Client: The target is an SRPBCC family protein from Paracoccaceae: MPSPDLAHMTAILAEVPAAFAFALLSEPAFVGGWSLGSMGLTEVAEGVYRGTSLFDGSAAHVDIRPVPALGLIDFGVGTLAARTPRIYIRVTPGPDLGHPEGRCQIALHALRAAGSPDERWARTCITHETEILLIKAQLETAFAGTGG

The starting antibody Fv is: VH: DVQLQESGPSLVKPSQTLSLTCSVTGDTRNIYFWSWIRKFPGNRLEYMGYVANSGLTFYNPSLKSRISITRDTSKNQYYLDLNSVTTEDTATYYCANYNLSYWGQGTLVTVSA VL: DIVLTQSPATLSVTPGNSVSLSCRASQSISKHLHWYQQKSHESPRLLIKAASERISGIPSRFSGSGSGTDFTLSINSVETEDFGMYFCQQNLDLPFTFGGGTKLEIK

Here is the predicted structure of the unmutated complex.
């Protein structure tokens, strides 16, 4: 039997080409601007970033692992010593899904760790629904802007 | 607000590596990608590729893996290496941002024996 | 790669007259088409982004139109400083590509 509380996905259509969205979502400085649980990413070891939770000021550590051929960005999240690959983004060209050219579909996925309290998991899901809106807005602003 | 300037040798011998530096000054807070473009004699423009501040790259397949673009973000410097050059690589080389709204002044590189 | 074909290759015009430059894409690129001017010994200068959006500081005599595969740059009442090369460029797909250029010259 499927267990519907083990994962959460939310998706949005962004008015930017998939290549641009993928490249920018792979940038730590950009991720730190929309990830409310790990804001303001700074590199603390090779390929390991530290951000600050908007909710309680605690530190969160993130790996960012882009896989360009698949439009996939995998995130390990946790502590400096141990991170779990439980967040990922898939960027799919809009035309591949029947949408007009110049758009892409962005899906943000979370996997629930064992022992995660129900209340915390529910907040994670709501937070991701907010973050996907921030992703769309910031991508579209960056693509329209002169700084590129 | 943002200025880009290319530097490097103006003459390179065939079979050697062409190496250029893009130096950036000004407000780069919302600039994540640094592109290289070249203009051949006869006014043909070719997009060569980019490097992101994180080190992620894209290279034009036409350059047959001869190209390497790297960065040193602490210096705001971005580097182009083009290996095994021929006279057909003679061009003016430019650096730019992702959307090609900011361009360097360009530097002419001649490949000649 | 997306091929951009510009026409004409050369356009001779008397200052004060109006001209249109054409760019045709080998496949639909929606509005992801941009226009540049390049004068002798200068870097390319972005004039129009996203087919029709004039860049701040560009004179209003420059305008762009089109969507899909057919795009036009119009210059109303050409001035002597407008002579030079004009390129279109697409940024929908990597590698980005440029048209072959139109040379605007005095008649």
């Amino acid at each position: 039997m499927p267990s519907p509380d083990l994962a959460h996905m939310t998706a949005i259509l962004a008015e930017v080409p998939a290549a641009f969205a993928f490249a920018l979502l792979s940038e730590p400085a950009f991720v730190g601007g929309w990830s409310l649980g790990s804001m303001g990413l700074t590199e603390v070891a090779e390929g390991v970033y530290r951000g600050t939770s908007l909710f309680d000021g605690s530190a969160a550590h993130v790996d960012i692992r882009p896989v360009p051929a698949l439009g996939l960005i995998d995130f390990g999240v946790g502590t400096l010593a141990a991170r779990t690959p439980r967040i990922y983004i898939r960027v799919t060209p809009g035309p591949d899904l029947g949408h007009p050219e110049g758009r892409c579909q962005i899906a943000l996925h979370a996997l629930r760790a064992a022992g995660s309290p129900d209340e915390r998991w529910a907040r994670t899901c709501i937070t991701h629904e907010t973050e996907i809106l921030l992703i769309k807005a910031q991508l579209e602003t960056a693509f329209a802007g002169t700084g590129g | 607000d943002v200025q880009l300037q290319e530097s490097g040798p103006s003459l390179v011998k065939p079979s050697q590596t062409l190496s250029l530096t893009c130096s950036v000054t000004g407000d780069t807070r919302n600039i994540y990608f640094w592109s290289w473009i070249r203009k051949f004699p006869g006014n043909r423009l070719e997009y060569m590729g980019y490097v992101a501040n994180s080190g992620l790259t894209f290279y034009n397949p036409s350059l047959k893996s001869r190209i390497s673009i790297t960065r040193d973000t602490s210096k705001n410097q971005y580097y182009l290496d083009l290996n095994s050059v021929t006279t057909e690589d003679t061009a003016t080389y430019y650096c730019a941002n992702y959307n090609l709204s900011y361009w360097g002044q360009g530097t002419l590189v001649t490949v000649s024996a | 790669d997306i091929v951009l074909t510009q026409s004409p290759a050369t356009l001779s015009v008397t200052p004060g007259n109006s001209v249109s430059l054409s760019c045709r894409a080998s496949q639909s690129i929606s509005k992801h088409l941009h226009w540049y001017q390049q004068k002798s010994h200068e870097s390319p200068r972005l004039l129009i982004k996203a087919a029709s959006e004039r860049i701040s500081g560009i004179p209003s005599r420059f305008s762009g139109s089109g969507s899909g595969t057919d795009f036009t740059l119009s210059i109303n009442s050409v001035e002597t400083e407008d002579f030079g090369m004009y390129f279109c460029q697409q940024n929908l797909d990597l590698p980005f590509t440029f048209g072959g250029g139109t040379k605007l010259e005095i008649k």

Consultant: All structures and effects discussed here are predictions rather than measurements, and real binding may differ.

Client: Numbering each chain sequentially, with H: for heavy, L: for light and target residues unprefixed, what about histidine in place of L:Ser30 and glutamine in place of L:His32?

Consultant: In CDR-L1, the serine touches Glu101, while L:His32 rests against Pro17, Gly102 and Phe143. The variant underperforms badly in silico, with no reliable placement on the target. Losing the ring at L:32 may cost packing.

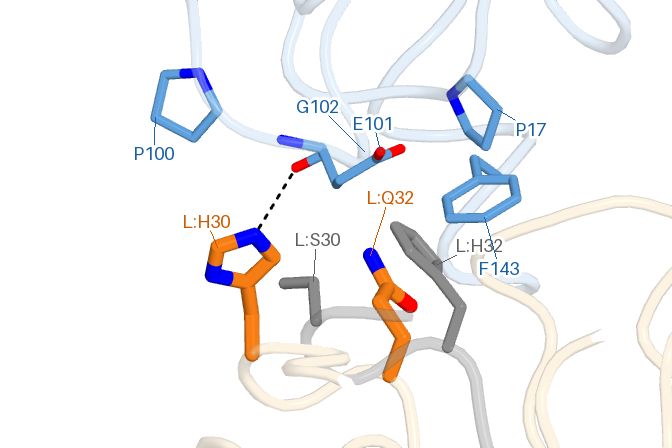
Histidine at L:30 and glutamine at L:32 near Pro17, Glu101 and Phe143, with old side chains gray, new ones orange and target residues blue. These views use one predicted model apiece and draw its polar contacts as dashes; the text follows the consensus of the predictions, so the two can differ.

Client: And leucine in place of H:Asn97, with methionine in place of H:Asn99?

Consultant: In CDR-H3, H:Asn97 grazes Gly148; H:Asn99 touches it and hydrogen-bonds to Phe143's backbone. The predicted effect is strongly negative. No convincing complex emerges, so either change could be responsible.

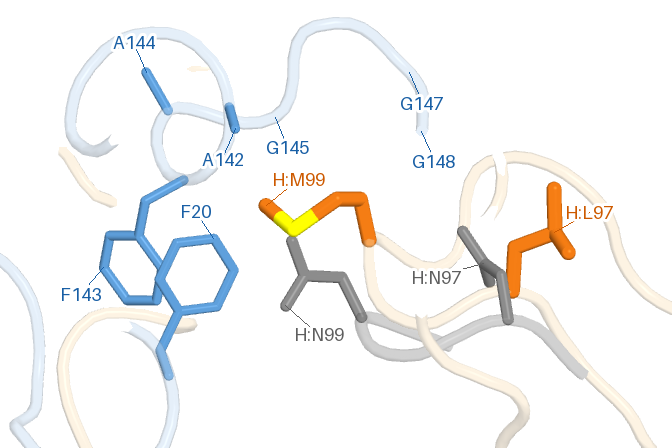
Leucine at H:97 and methionine at H:99 near Phe143 and Gly148.

Client: Glycine in place of H:Ala52, and glutamate in place of L:Leu94?

Consultant: The alanine, in CDR-H2, brushes Glu27, and the leucine, in CDR-L3, brushes Ala19. This pair greatly underperforms in silico. Its placement is uncertain, but a charge may be unwelcome beside nonpolar Ala19.

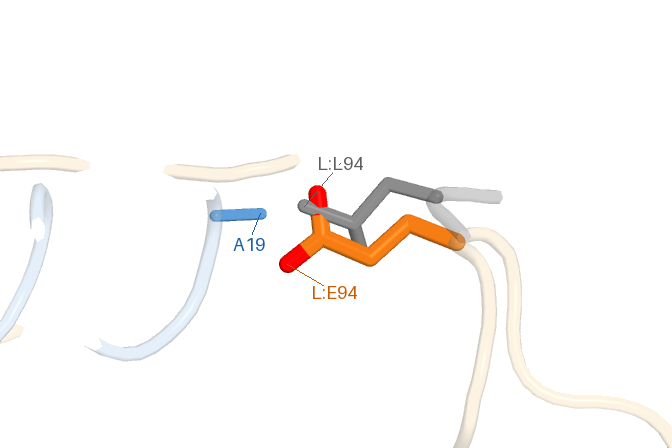
Glutamate at L:94 near Ala19.

Client: Tyrosine in place of H:Phe33, plus phenylalanine in place of H:Tyr102?

Consultant: H:Phe33, in CDR-H1, lies against Ala23, Leu24 and Glu27; H:Tyr102 hardly reaches Thr146. The predicted effect is large and negative, leaving no dependable pose. An extra hydroxyl at H:33 might crowd the target helix.

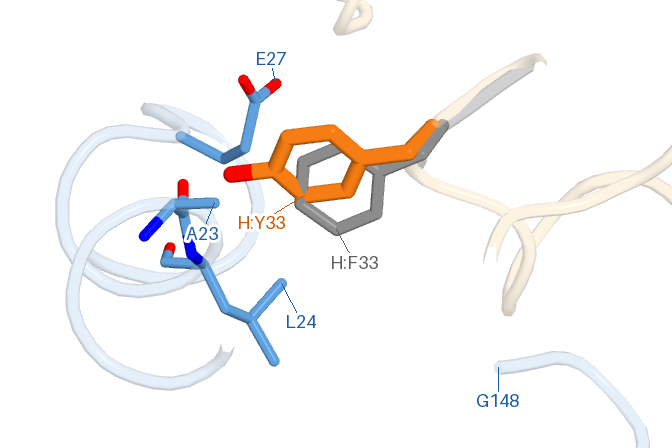
Tyrosine at H:33, overlaid on the parent's pose, near Ala23, Leu24 and Glu27.

Client: What about just histidine in place of H:Tyr98?

Consultant: That CDR-H3 tyrosine leans on Phe20. The variant underperforms in silico. Histidine meets Ala142 instead and the binder shifts, gaining contacts along the Phe20 helix but losing some with Glu27 and Glu101. The larger ring probably helps set the orientation.

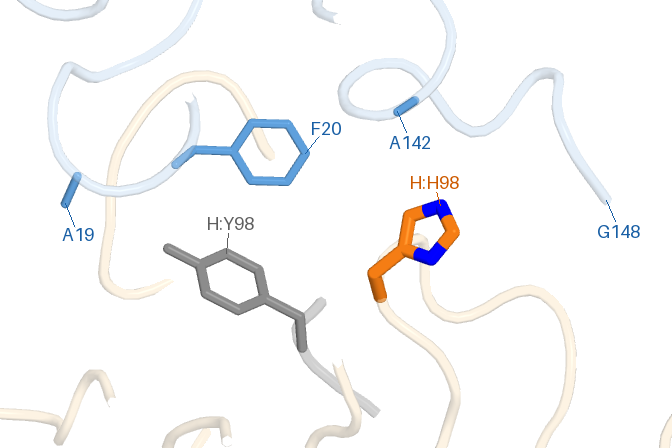
Histidine at H:98 near Phe20 and Ala142.

Client: Leucine in place of both H:Tyr32 and H:Tyr98?

Consultant: The first covers Leu24, Glu27 and Ala29, the second Phe20. Here the predicted effect is sharply negative, and the docking is unresolved. Leucine may be a poor substitute for broad, flat rings.

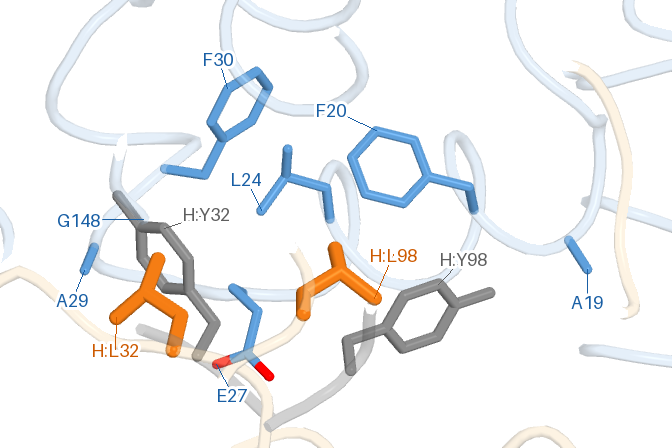
Leucines at H:32 and H:98 near Phe20, Leu24 and Ala29.

Client: Tyrosine in place of H:Asn99, and leucine in place of H:Tyr102?

Consultant: The asparagine bonds to Phe143's backbone, and H:Tyr102 skims Thr146. In silico, the variant underperforms severely. There are no trustworthy contacts to explain why.

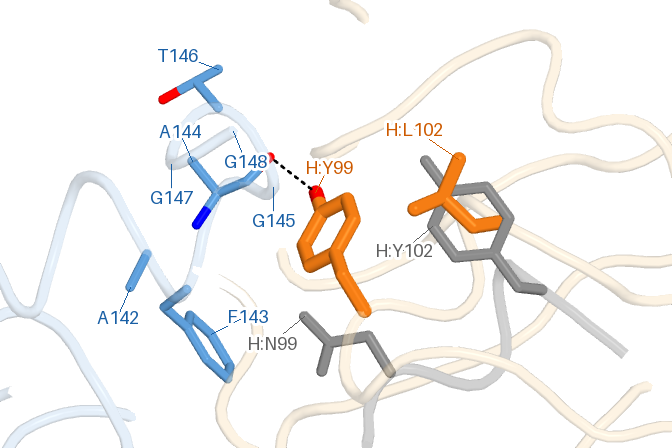
Tyrosine at H:99 and leucine at H:102 near Phe143 and Thr146.

Client: Glutamate in place of H:Ser54, with methionine in place of H:Tyr98?

Consultant: This CDR-H2 serine hydrogen-bonds to Glu27 through both backbone and side chain; the tyrosine contacts Phe20. The predicted effect is heavily negative, with no credible pose, so the starting design remains the parent. Repulsion from Glu27 and the missing ring are both plausible causes.

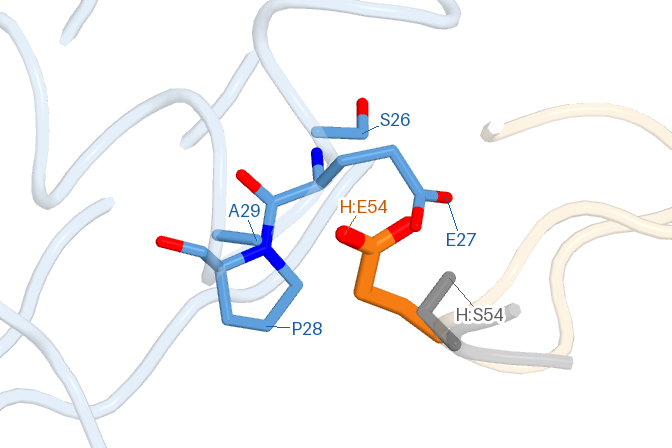
Glutamate at H:54, overlaid on the parent's pose, near Glu27 and Pro28.

Client: Glycine in place of H:Ala52, now with leucine in place of H:Asn99?

Consultant: The alanine grazes Glu27; the asparagine engages Phe143 and Gly148. This variant outperforms in silico and becomes the parent. Leucine trades the hydrogen bond for packing against Phe20 and Phe143, which plausibly suit a nonpolar neighbor. Glycine still only grazes Glu27 but may let its loop adjust: H:Asn53's backbone now bonds to Glu27, and H:Ser54 reaches Pro28. Glycine's presence here also casts suspicion on the earlier glutamate at L:94.

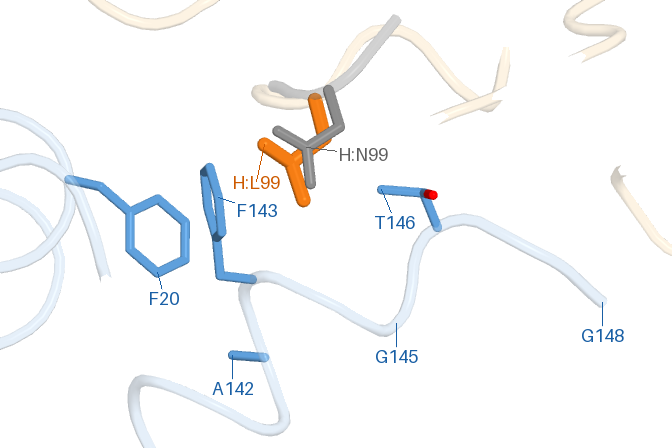
Leucine at H:99 near Phe20 and Phe143.

Client: Arginine in place of H:Ser101, and proline in place of L:Leu92?

Consultant: The CDR-H3 serine hydrogen-bonds to Thr146's backbone; the CDR-L3 leucine touches Pro17 and Glu101. Against the new parent, the predicted effect is strongly negative. Arginine touches Thr146 without that bond, proline keeps only Pro17, and L:Asn91 loses Phe143. These losses may outweigh L:Lys49's new contact with Gly147.

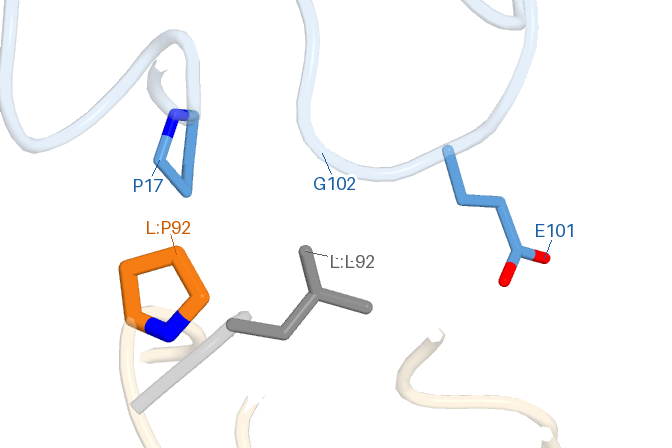
Proline at L:92 near Pro17 and Glu101.

Client: Phenylalanine in place of H:Leu99?

Consultant: The leucine sits against Phe20 and Phe143. The predicted effect is positive, and the change is kept. Phenylalanine holds both contacts and adds Thr146, although L:Asn91 loses Phe143. A ring probably fills this aromatic site better.

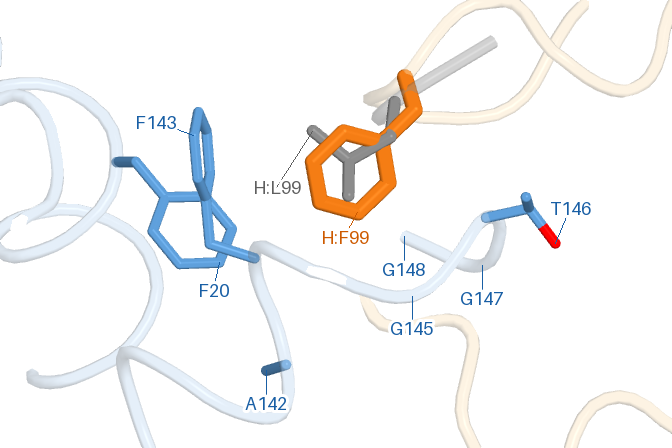
Phenylalanine at H:99 near Phe20, Phe143 and Thr146.

Client: Leucine in place of H:Phe33, and methionine in place of H:Leu100?

Consultant: H:Phe33 contacts Ala23, Leu24 and Glu27, while H:Leu100 has no lasting target partner. The pair outperforms in silico and carries forward. Both positions keep their contact pattern, and H:Phe99 gains Ala142, which does little to explain the result.

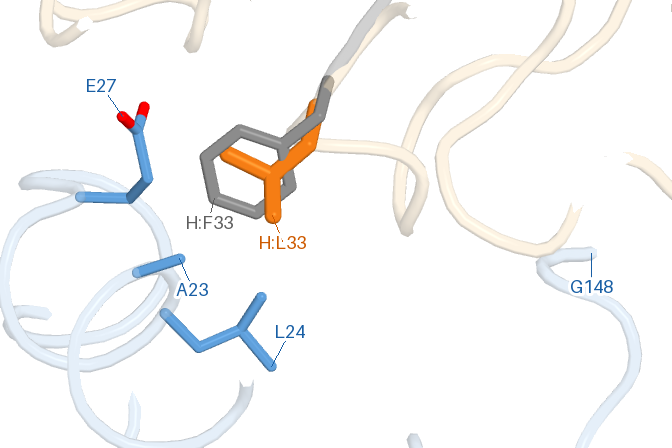
Leucine at H:33 near Ala23, Leu24 and Glu27.

Client: Histidine in place of H:Phe99, arginine in place of L:Ser28, and tyrosine in place of L:His32?

Consultant: H:Phe99 touches Phe20, Ala142, Phe143 and Thr146. L:Ser28 hydrogen-bonds to Glu101, and L:His32 meets Pro17, Gly102 and Phe143. With a positive predicted effect, this becomes the parent. H:His99 loses only Ala142, and arginine forms a salt bridge with Glu101. Tyrosine preserves the packing and hydrogen-bonds to the backbones of Glu15 and Gly102, while L:Ser30's backbone bonds to Glu101. This polar network probably helps, though no change is isolated.

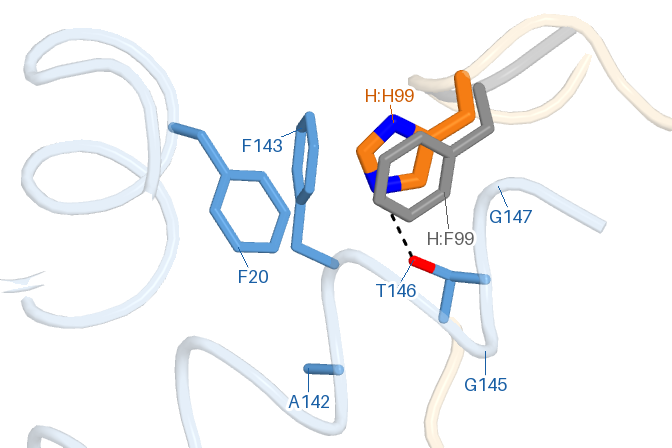
Histidine at H:99 near Phe20, Phe143 and Thr146.

Client: Leucine in place of H:Met100, and threonine in place of H:Ser101?

Consultant: The methionine makes no persistent target contact; the serine bonds to Thr146's backbone. The predicted effect is roughly neutral, so the parent stays. Leucine likewise finds no steady partner, and threonine's packing against Thr146 and Gly147 may offset the lost bond.

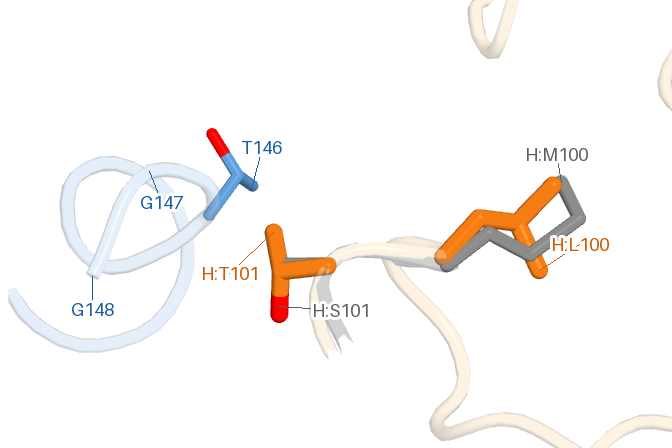
Leucine at H:100 and threonine at H:101, with Thr146 and Gly147.

Client: Which design is best overall?

Consultant: The one carrying H:Leu33, H:Gly52, H:His99, H:Met100, L:Arg28 and L:Tyr32, which far outperforms the start in silico and has a confidently predicted interface: VH: DVQLQESGPSLVKPSQTLSLTCSVTGDTRNIYLWSWIRKFPGNRLEYMGYVGNSGLTFYNPSLKSRISITRDTSKNQYYLDLNSVTTEDTATYYCANYHMSYWGQGTLVTVSA VL: DIVLTQSPATLSVTPGNSVSLSCRASQRISKYLHWYQQKSHESPRLLIKAASERISGIPSRFSGSGSGTDFTLSINSVETEDFGMYFCQQNLDLPFTFGGGTKLEIK

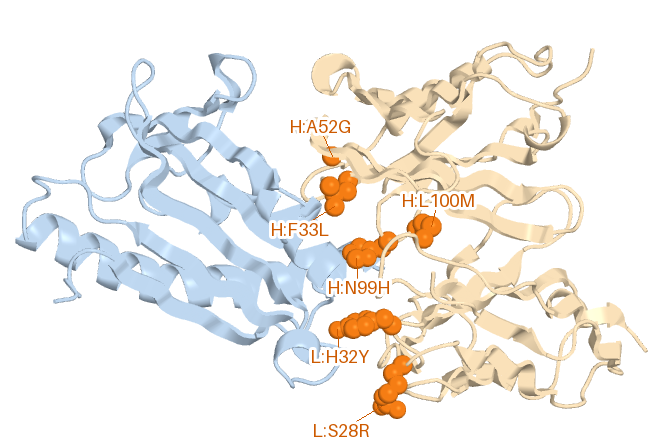
The final complex, with the target pale blue, the binder pale orange and changed side chains as orange spheres.

Client: What does this target want from a binder?

Consultant: The predictions favor rings around Phe20 and Phe143: tyrosine at H:98, phenylalanine or histidine at H:99, and tyrosine at L:32, where it also bonds to target backbone. Around Leu24 they favor H:Tyr32 and a nonpolar residue such as leucine at H:33. The two glutamates suit polar partners: H:Ser54 and the CDR-H2 backbone for Glu27, and arginine at L:28 for Glu101. Serine or threonine fits H:101.

They argue against replacing H:Tyr98. More tentatively, since these changes come in pairs, avoid acids at H:54 or L:94, glutamine at L:32, tyrosine at H:33 or H:99, and arginine at H:101 with proline at L:92.